Side-chain changes in a minibinder against a Bacteroidota lipocalin-like domain-containing protein

Target sequence: MRKSTIKYLLLAILALPILSCQKEDDPAKTRTELLASGAWKLQSATANGSDVTSQVPTCNKDNETTFQSNGTGSLLEKANVCSPSNETNFTWSFQNNETELALSAQLIPSGSGNFTIVTLTETTLVLSQASTLIPGPAITIVGTFVHP

Starting binder: NSGLSEEEQIELAMKHLKKIFKLLLKQKYSKEIQKKIVKVFDEVFDNKNISKKTLKKKLKKVIKFIKENKEIEEDREMVLLIKVQIKELIKELN

Modelled complex:
């Protein structure tokens, strides 16, 4: 459910005529609107700062992830399909004042389910996660995503 | 690591590498690959008192083994992360 603050804000702004030597600026996009602005495709990945993009399986490199404003999302494999397929639907939410992204795929026993949102703009999504999938010190994985 | 002798650093790295091999042996690779993993494990852990130079060579051997066996190398993000950790262990021994 969306708060209708923008609706009432627009009505209140009509009562401020001098500020309108410039048009009322559109509200900045919310982080939800940015996340849901289009499909996200992996551009690059690092592990503990080392570029590992070339080592990402080909069947995962062309995946497109979408987020819907209602808290659902999908991962589509597009042309290069893994065997077995990774295609799935999921739920998501922001955490910690919209600095983290939680996905319903939190079932990996050795992994953290929350991503740190390093960057979220109209064109760029950078996510970071510490992995404990293998024994030893955690590995920081950073993925940079762009629209296809 | 602050406070650790060279021998202690080597011991911790070998303990870490042993856990990596145990994880590889739990995977559902073909019997042929499982036998190769056991063979490389035995070759890596054949001596107890090794130098940093010898340990670095053993770590590079493990990376080479992974690269030479497509079934292992293409097995998921886990193997990618294993290679990253082994490369970091090599860097720490320089």
């Amino acid at each position: 459910m969306r708060k209708s603050t923008i609706k009432y804000l627009l009505l209140a702004i009509l009562a401020l005529p001098i500020l309108s030597c410039q048009k009322e600026d559109d509200p900045a996009k919310t982080r939800t609107e940015l996340l849901a602005s289009g499909a996200w495709k992996l551009q690059s990945a690092t592990a503990n700062g080392s570029d590992v993009t070339s080592q990402v399986p080909t069947c995962n490199k062309d995946n497109e992830t979408t987020f819907q404003s209602n808290g659902t999302g999908s991962l589509l494999e597009k042309a290069n399909v893994c065997s077995p397929s990774n295609e799935t639907n999921f739920t998501w939410s922001f955490q910690n004042n919209e600095t983290e992204l939680a996905l319903s795929a939190q079932l990996i026993p050795s992994g953290s389910g929350n991503f740190t949102i390093v960057t979220l703009t109209e064109t760029t999504l950078v996510l970071s996660q510490a992995s404990t999938l293998i024994p030893g010190p955690a590995i920081t994985i950073v993925g940079t995503f762009v629209h296809p | 690591n602050s406070g650790l002798s060279e021998e202690e650093q080597i011991e911790l790295a070998m303990k870490h590498l042993k856990k990596i091999f145990k994880l590889l042996l739990k995977q559902k690779y073909s019997k042929e690959i499982q036998k190769k993993i056991v063979k490389v494990f035995d070759e890596v852990f054949d001596n107890k008192n090794i130098s940093k130079k010898t340990l670095k060579k053993k770590l590079k051997k493990v990376i080479k083994f992974i690269k030479e066996n497509k079934e292992i190398e293409e097995d998921r993000e886990m193997v990618l992360l294993i290679k990253v950790q082994i490369k970091e262990l090599i860097k720490e021994l320089n």

All structures and binding outcomes here were predicted computationally, and none was measured.

The first candidate was Leu81Ile, and the predicted verdict was a loss. In the parent, Leu81 on the binder's fifth helix lay against the target's Leu133, Ile134, Ile139 and Ile141. The variant could not be placed reliably. Isoleucine is just as hydrophobic but branches nearer the backbone, so shape probably mattered here.

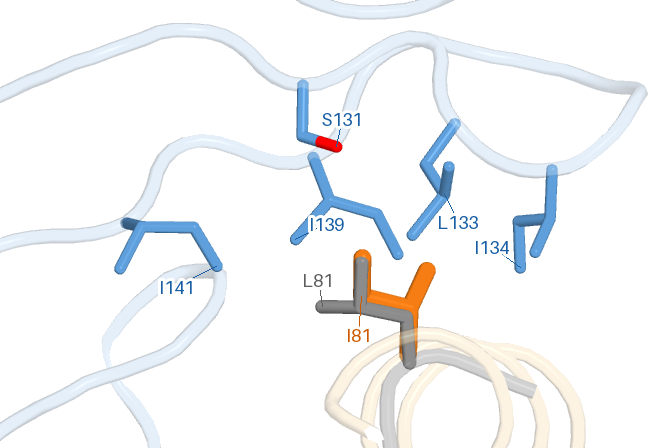
Leu81Ile overlaid on the parent's pose near target Leu133, Ile134, Ile139 and Ile141, with the old side chain gray, the new one orange and target residues blue. Only one of the repeated predictions is pictured each time, with dashes for its possible hydrogen bonds; the text follows the consensus of the predictions, so the two can differ.

Once Leu81Lys was introduced, the predicted interaction weakened, and no dependable pose emerged. Lysine would have put a charge among the same hydrophobic target residues, probably at the cost of stripping away its water.

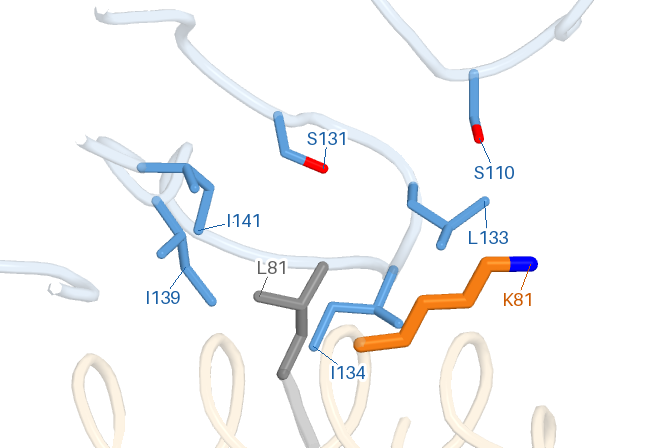
Leu81Lys overlaid on the parent's pose, with target Leu133, Ile134, Ile139 and Ile141.

Val84Lys appeared to impair predicted binding. Val84, a helical turn beyond Leu81, had rested on the target's strand residues Ala47 and Ile139. The variant's placement was uncertain, but a long, charged side chain seemed a poor substitute on that nonpolar surface.

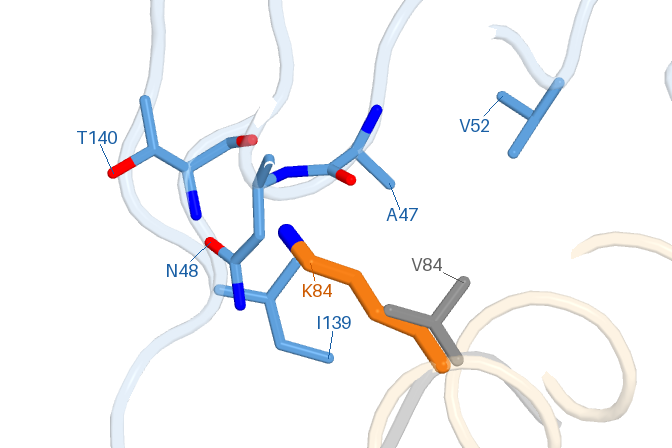
Val84Lys overlaid on the parent's pose, with target Ala47, Val52 and Ile139.

For Gln85Glu, computed binding fell below the parent's. Gln85, also on the fifth helix, had touched the target's Ile134 and Ile139 and hydrogen-bonded to the backbone of loop residues Pro135 and Pro137. Proline's backbone can only accept hydrogen bonds, and charged glutamate cannot donate them, which may explain why no convincing pose formed.

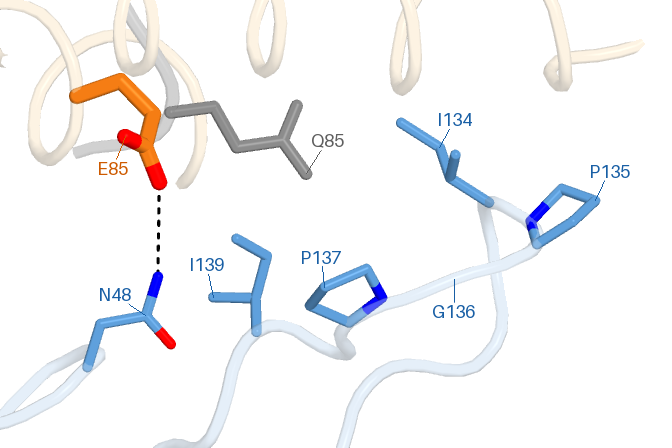
Gln85Glu beside target Ile134, Pro135, Pro137 and Ile139.

Next came Leu81His, and the predicted verdict was a loss, with the binder's placement unresolved. A flat, polar ring presumably matched the target's aliphatic patch less well than leucine had. The starting design remained the parent.

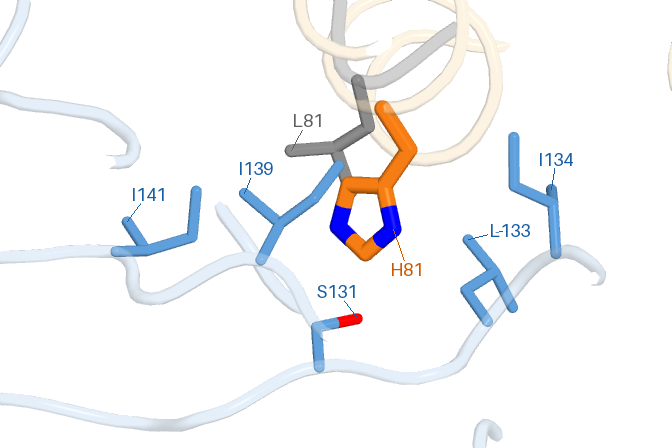
Leu81His among target Leu133, Ile134, Ile139 and Ile141.

With Leu23Phe in place, the modelled interaction strengthened. Leu23, on the binder's first helix, had reached only the target's Ile134, whereas phenylalanine covered Pro135 too. Binder Leu81 also picked up target Ser131. Aromatic rings sit well against proline, and the broader coverage of this loop plausibly supplied the gain. This candidate became the parent.

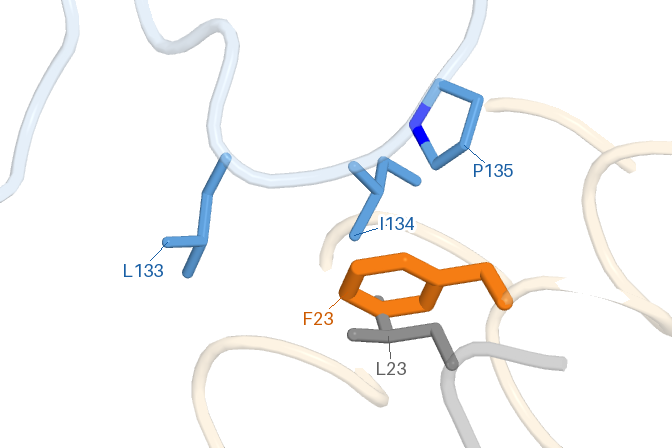
Leu23Phe beside target Leu133, Ile134 and Pro135.

Leu81Pro appeared to reduce predicted binding. Proline kept the contacts with target Ser131 and Ile134 but lost Leu133 and Ile139. The pose shifted, bringing binder Glu74 to target Cys59 and the Ser83 backbone, and binder Arg76 to target Asn86. Those additions evidently did not make up for a smaller side chain that also tends to distort helices.

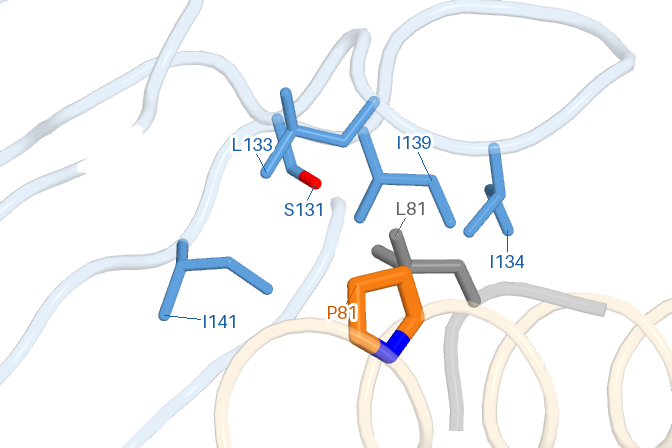
Leu81Pro with target Ser131, Leu133, Ile134 and Ile139.

Combining Leu81Met with Gln85Asn gave a large predicted loss relative to the parent, and no trustworthy pose. Methionine is more flexible than leucine and may have fitted the hydrophobic patch loosely, while asparagine may have been too short to reach the target's loop backbone. Neither was tried alone, so their shares of the loss were unknown.

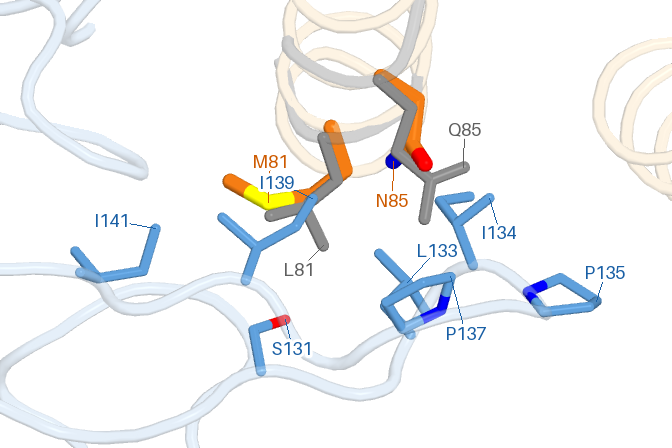
Leu81Met and Gln85Asn with target Leu133, Ile134, Pro135, Pro137 and Ile139.

For Gln85Arg, the predicted verdict was a gain. Arginine preserved glutamine's contacts with target Ile134 and Ile139 and its hydrogen bonds to the Pro135 and Pro137 backbone, and added a contact with Gly136. Its long stem and hydrogen-donating tip probably suited this mix of nonpolar side chains and carbonyls. Although binder Leu80 lost touch with target Val52 and Gln55, the change was carried forward.

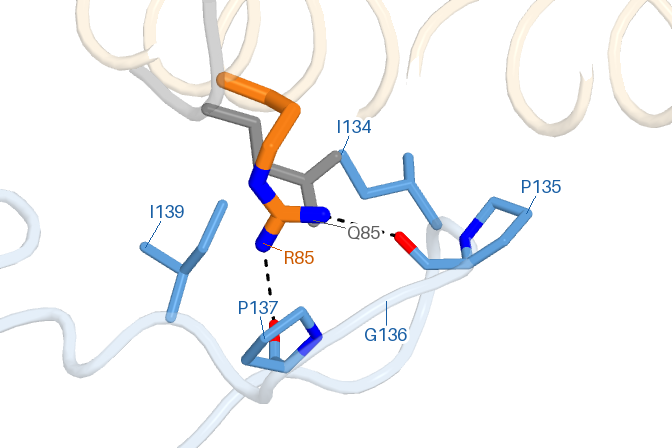
Gln85Arg along target Ile134, Pro135, Gly136, Pro137 and Ile139.

Once Lys19Glu and Asp75Asn were introduced together, the computed interaction strengthened. On the first helix, Glu19 touched target Pro135 as lysine had, while position 75, in a binder loop, made no lasting target contact before or after. Binder Leu80 regained target Gln55. These contacts did not clearly explain the gain, and neither change could be credited alone. Both joined the parent.

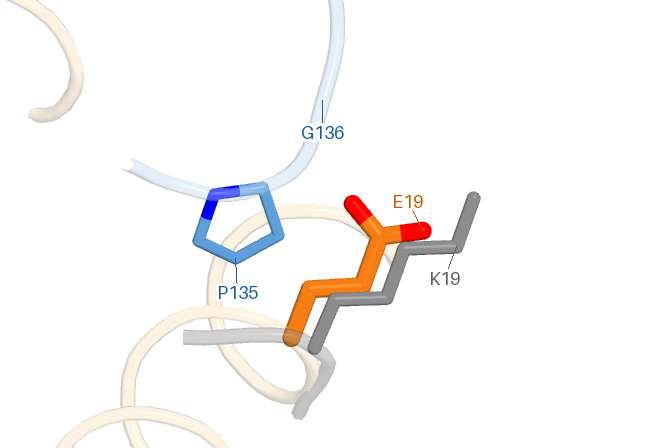
Lys19Glu beside target Pro135 and Gly136.

The fifth-helix pair Glu77Trp and Lys87Ile appeared to impair predicted binding. Glu77 had hydrogen-bonded to target Ser110 and touched Leu133; tryptophan instead lay against Asn86, Gln106, Ile108 and Pro109. Ile87 met target Gln55, which lysine had only grazed. Binder residues 73 to 75 gained contacts, but binder Glu19, Arg76 and Glu88 lost theirs with target Pro135, Pro57 and Asn48, respectively. The pair seemed to trade established contacts for less useful ones, and was dropped.

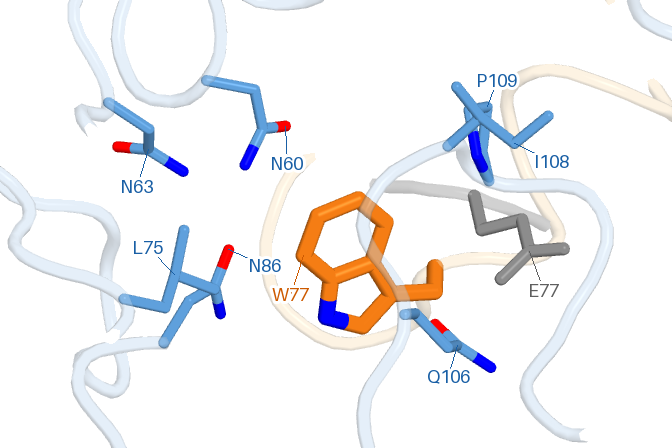
Glu77Trp near target Asn86, Gln106, Ile108 and Pro109, with the parent overlaid on the new pose.

For Lys87Ile alone, modelled binding was below the parent's. This time isoleucine made no persistent target contact, and binder Leu81 lost target Ile141. A hydrophobic side chain apparently had little to offer at this polar edge. The result also meant that the preceding loss could not be pinned on tryptophan alone.

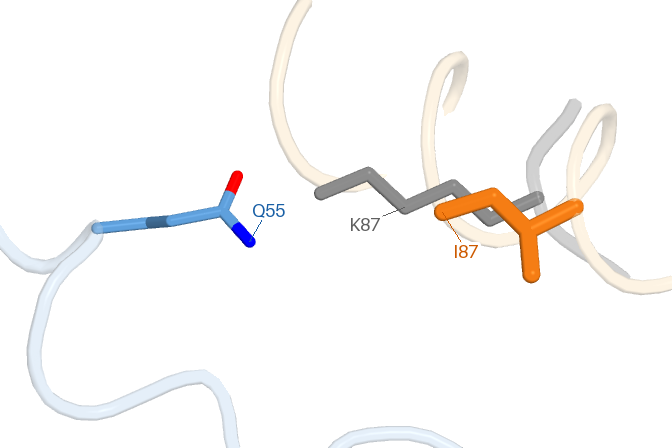
Lys87Ile near target Gln55.

Arg85Ile followed, and the predicted verdict was a large loss, with no reliable placement. Isoleucine's short, nonpolar side chain could not reproduce arginine's hydrogen bonds to the target's Pro135 and Pro137 backbone. Together with the glutamate result, this suggested that the position needed a donor.

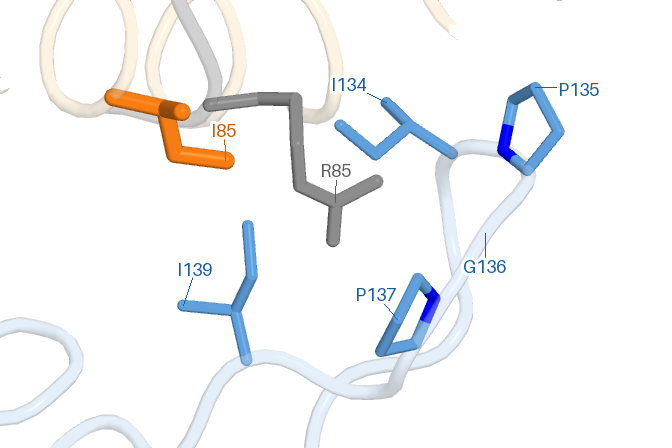
Arg85Ile overlaid on the parent's pose, with target Ile134, Pro135, Gly136, Pro137 and Ile139.

With Val84Ile introduced, the predicted interaction weakened sharply. Isoleucine retained target Ala47 and Ile139 and added Val52, while binder Arg76 gained target Cys59. The contacts did not account for the drop. Since lysine had also lost ground here, the site may have had little room for anything larger than valine.

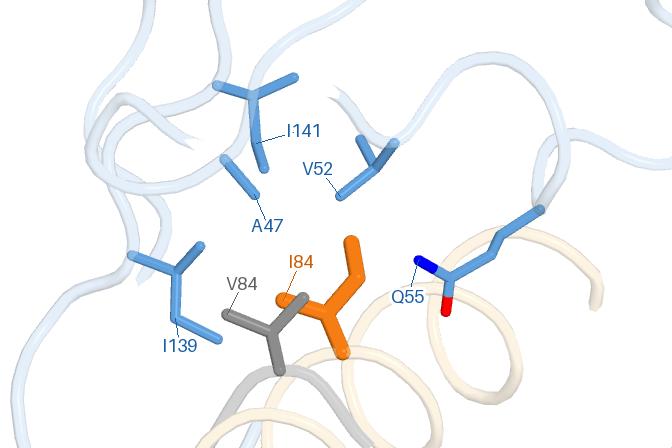
Val84Ile among target Ala47, Val52 and Ile139.

Arg76Tyr with Glu88Ser, both on the fifth helix, appeared to leave predicted binding about the same. Tyrosine kept arginine's contact with target Pro57 and added Pro109, while serine gave up glutamate's contact and hydrogen bond with target Asn48. The effects may have cancelled, or both may have been minor. The parent was retained.

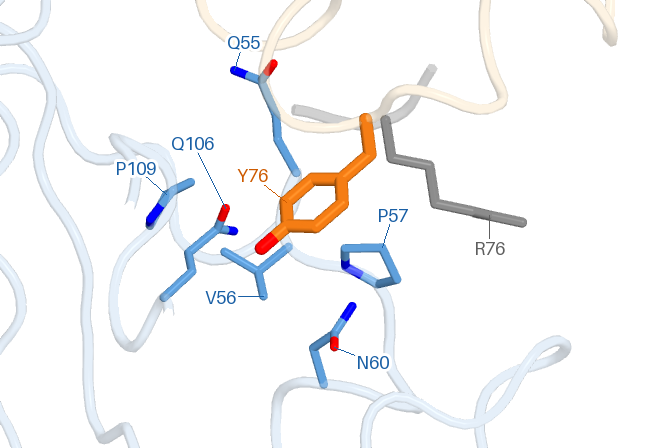
Arg76Tyr near target Pro57 and Pro109.

The best design carried Leu23Phe, Gln85Arg, Lys19Glu and Asp75Asn. It was predicted to bind far better than the starting design, with a confidently modelled interface.

Final binder: NSGLSEEEQIELAMKHLKEIFKFLLKQKYSKEIQKKIVKVFDEVFDNKNISKKTLKKKLKKVIKFIKENKEIEENREMVLLIKVRIKELIKELN

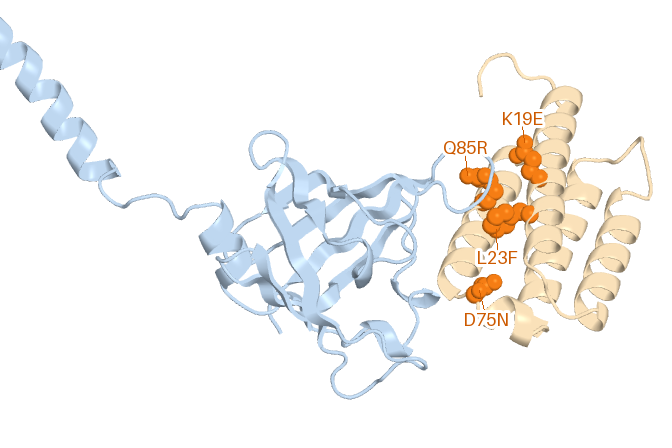
The final complex, with the target pale blue, the binder pale orange and the side chains that differ from the start as orange spheres.

The predictions favored a binder that closely fitted the target's stretch from Leu133 to Ile141, chiefly through binder positions 81, 84 and 85. They favored leucine at 81 against the hydrophobic patch, compact valine at 84 against Ala47 and Ile139, and a long hydrogen-bond donor at 85, with arginine ahead of glutamine, for the Pro135 and Pro137 carbonyls. On the first helix, they preferred phenylalanine at 23, spanning the target's Ile134 and Pro135. Support for binder Glu19 and Asn75 applied only to the pair, and the separate value of the hydrogen bonds from binder Glu77 and Glu88 remained unsettled.

The predictions disfavored charged, polar, beta-branched or helix-breaking replacements at binder position 81, larger side chains at 84, acidic or purely hydrophobic ones at 85, and isoleucine at 87. Even conservative swaps were costly in the modelled core, and extra contacts alone did not reliably signal better predicted binding.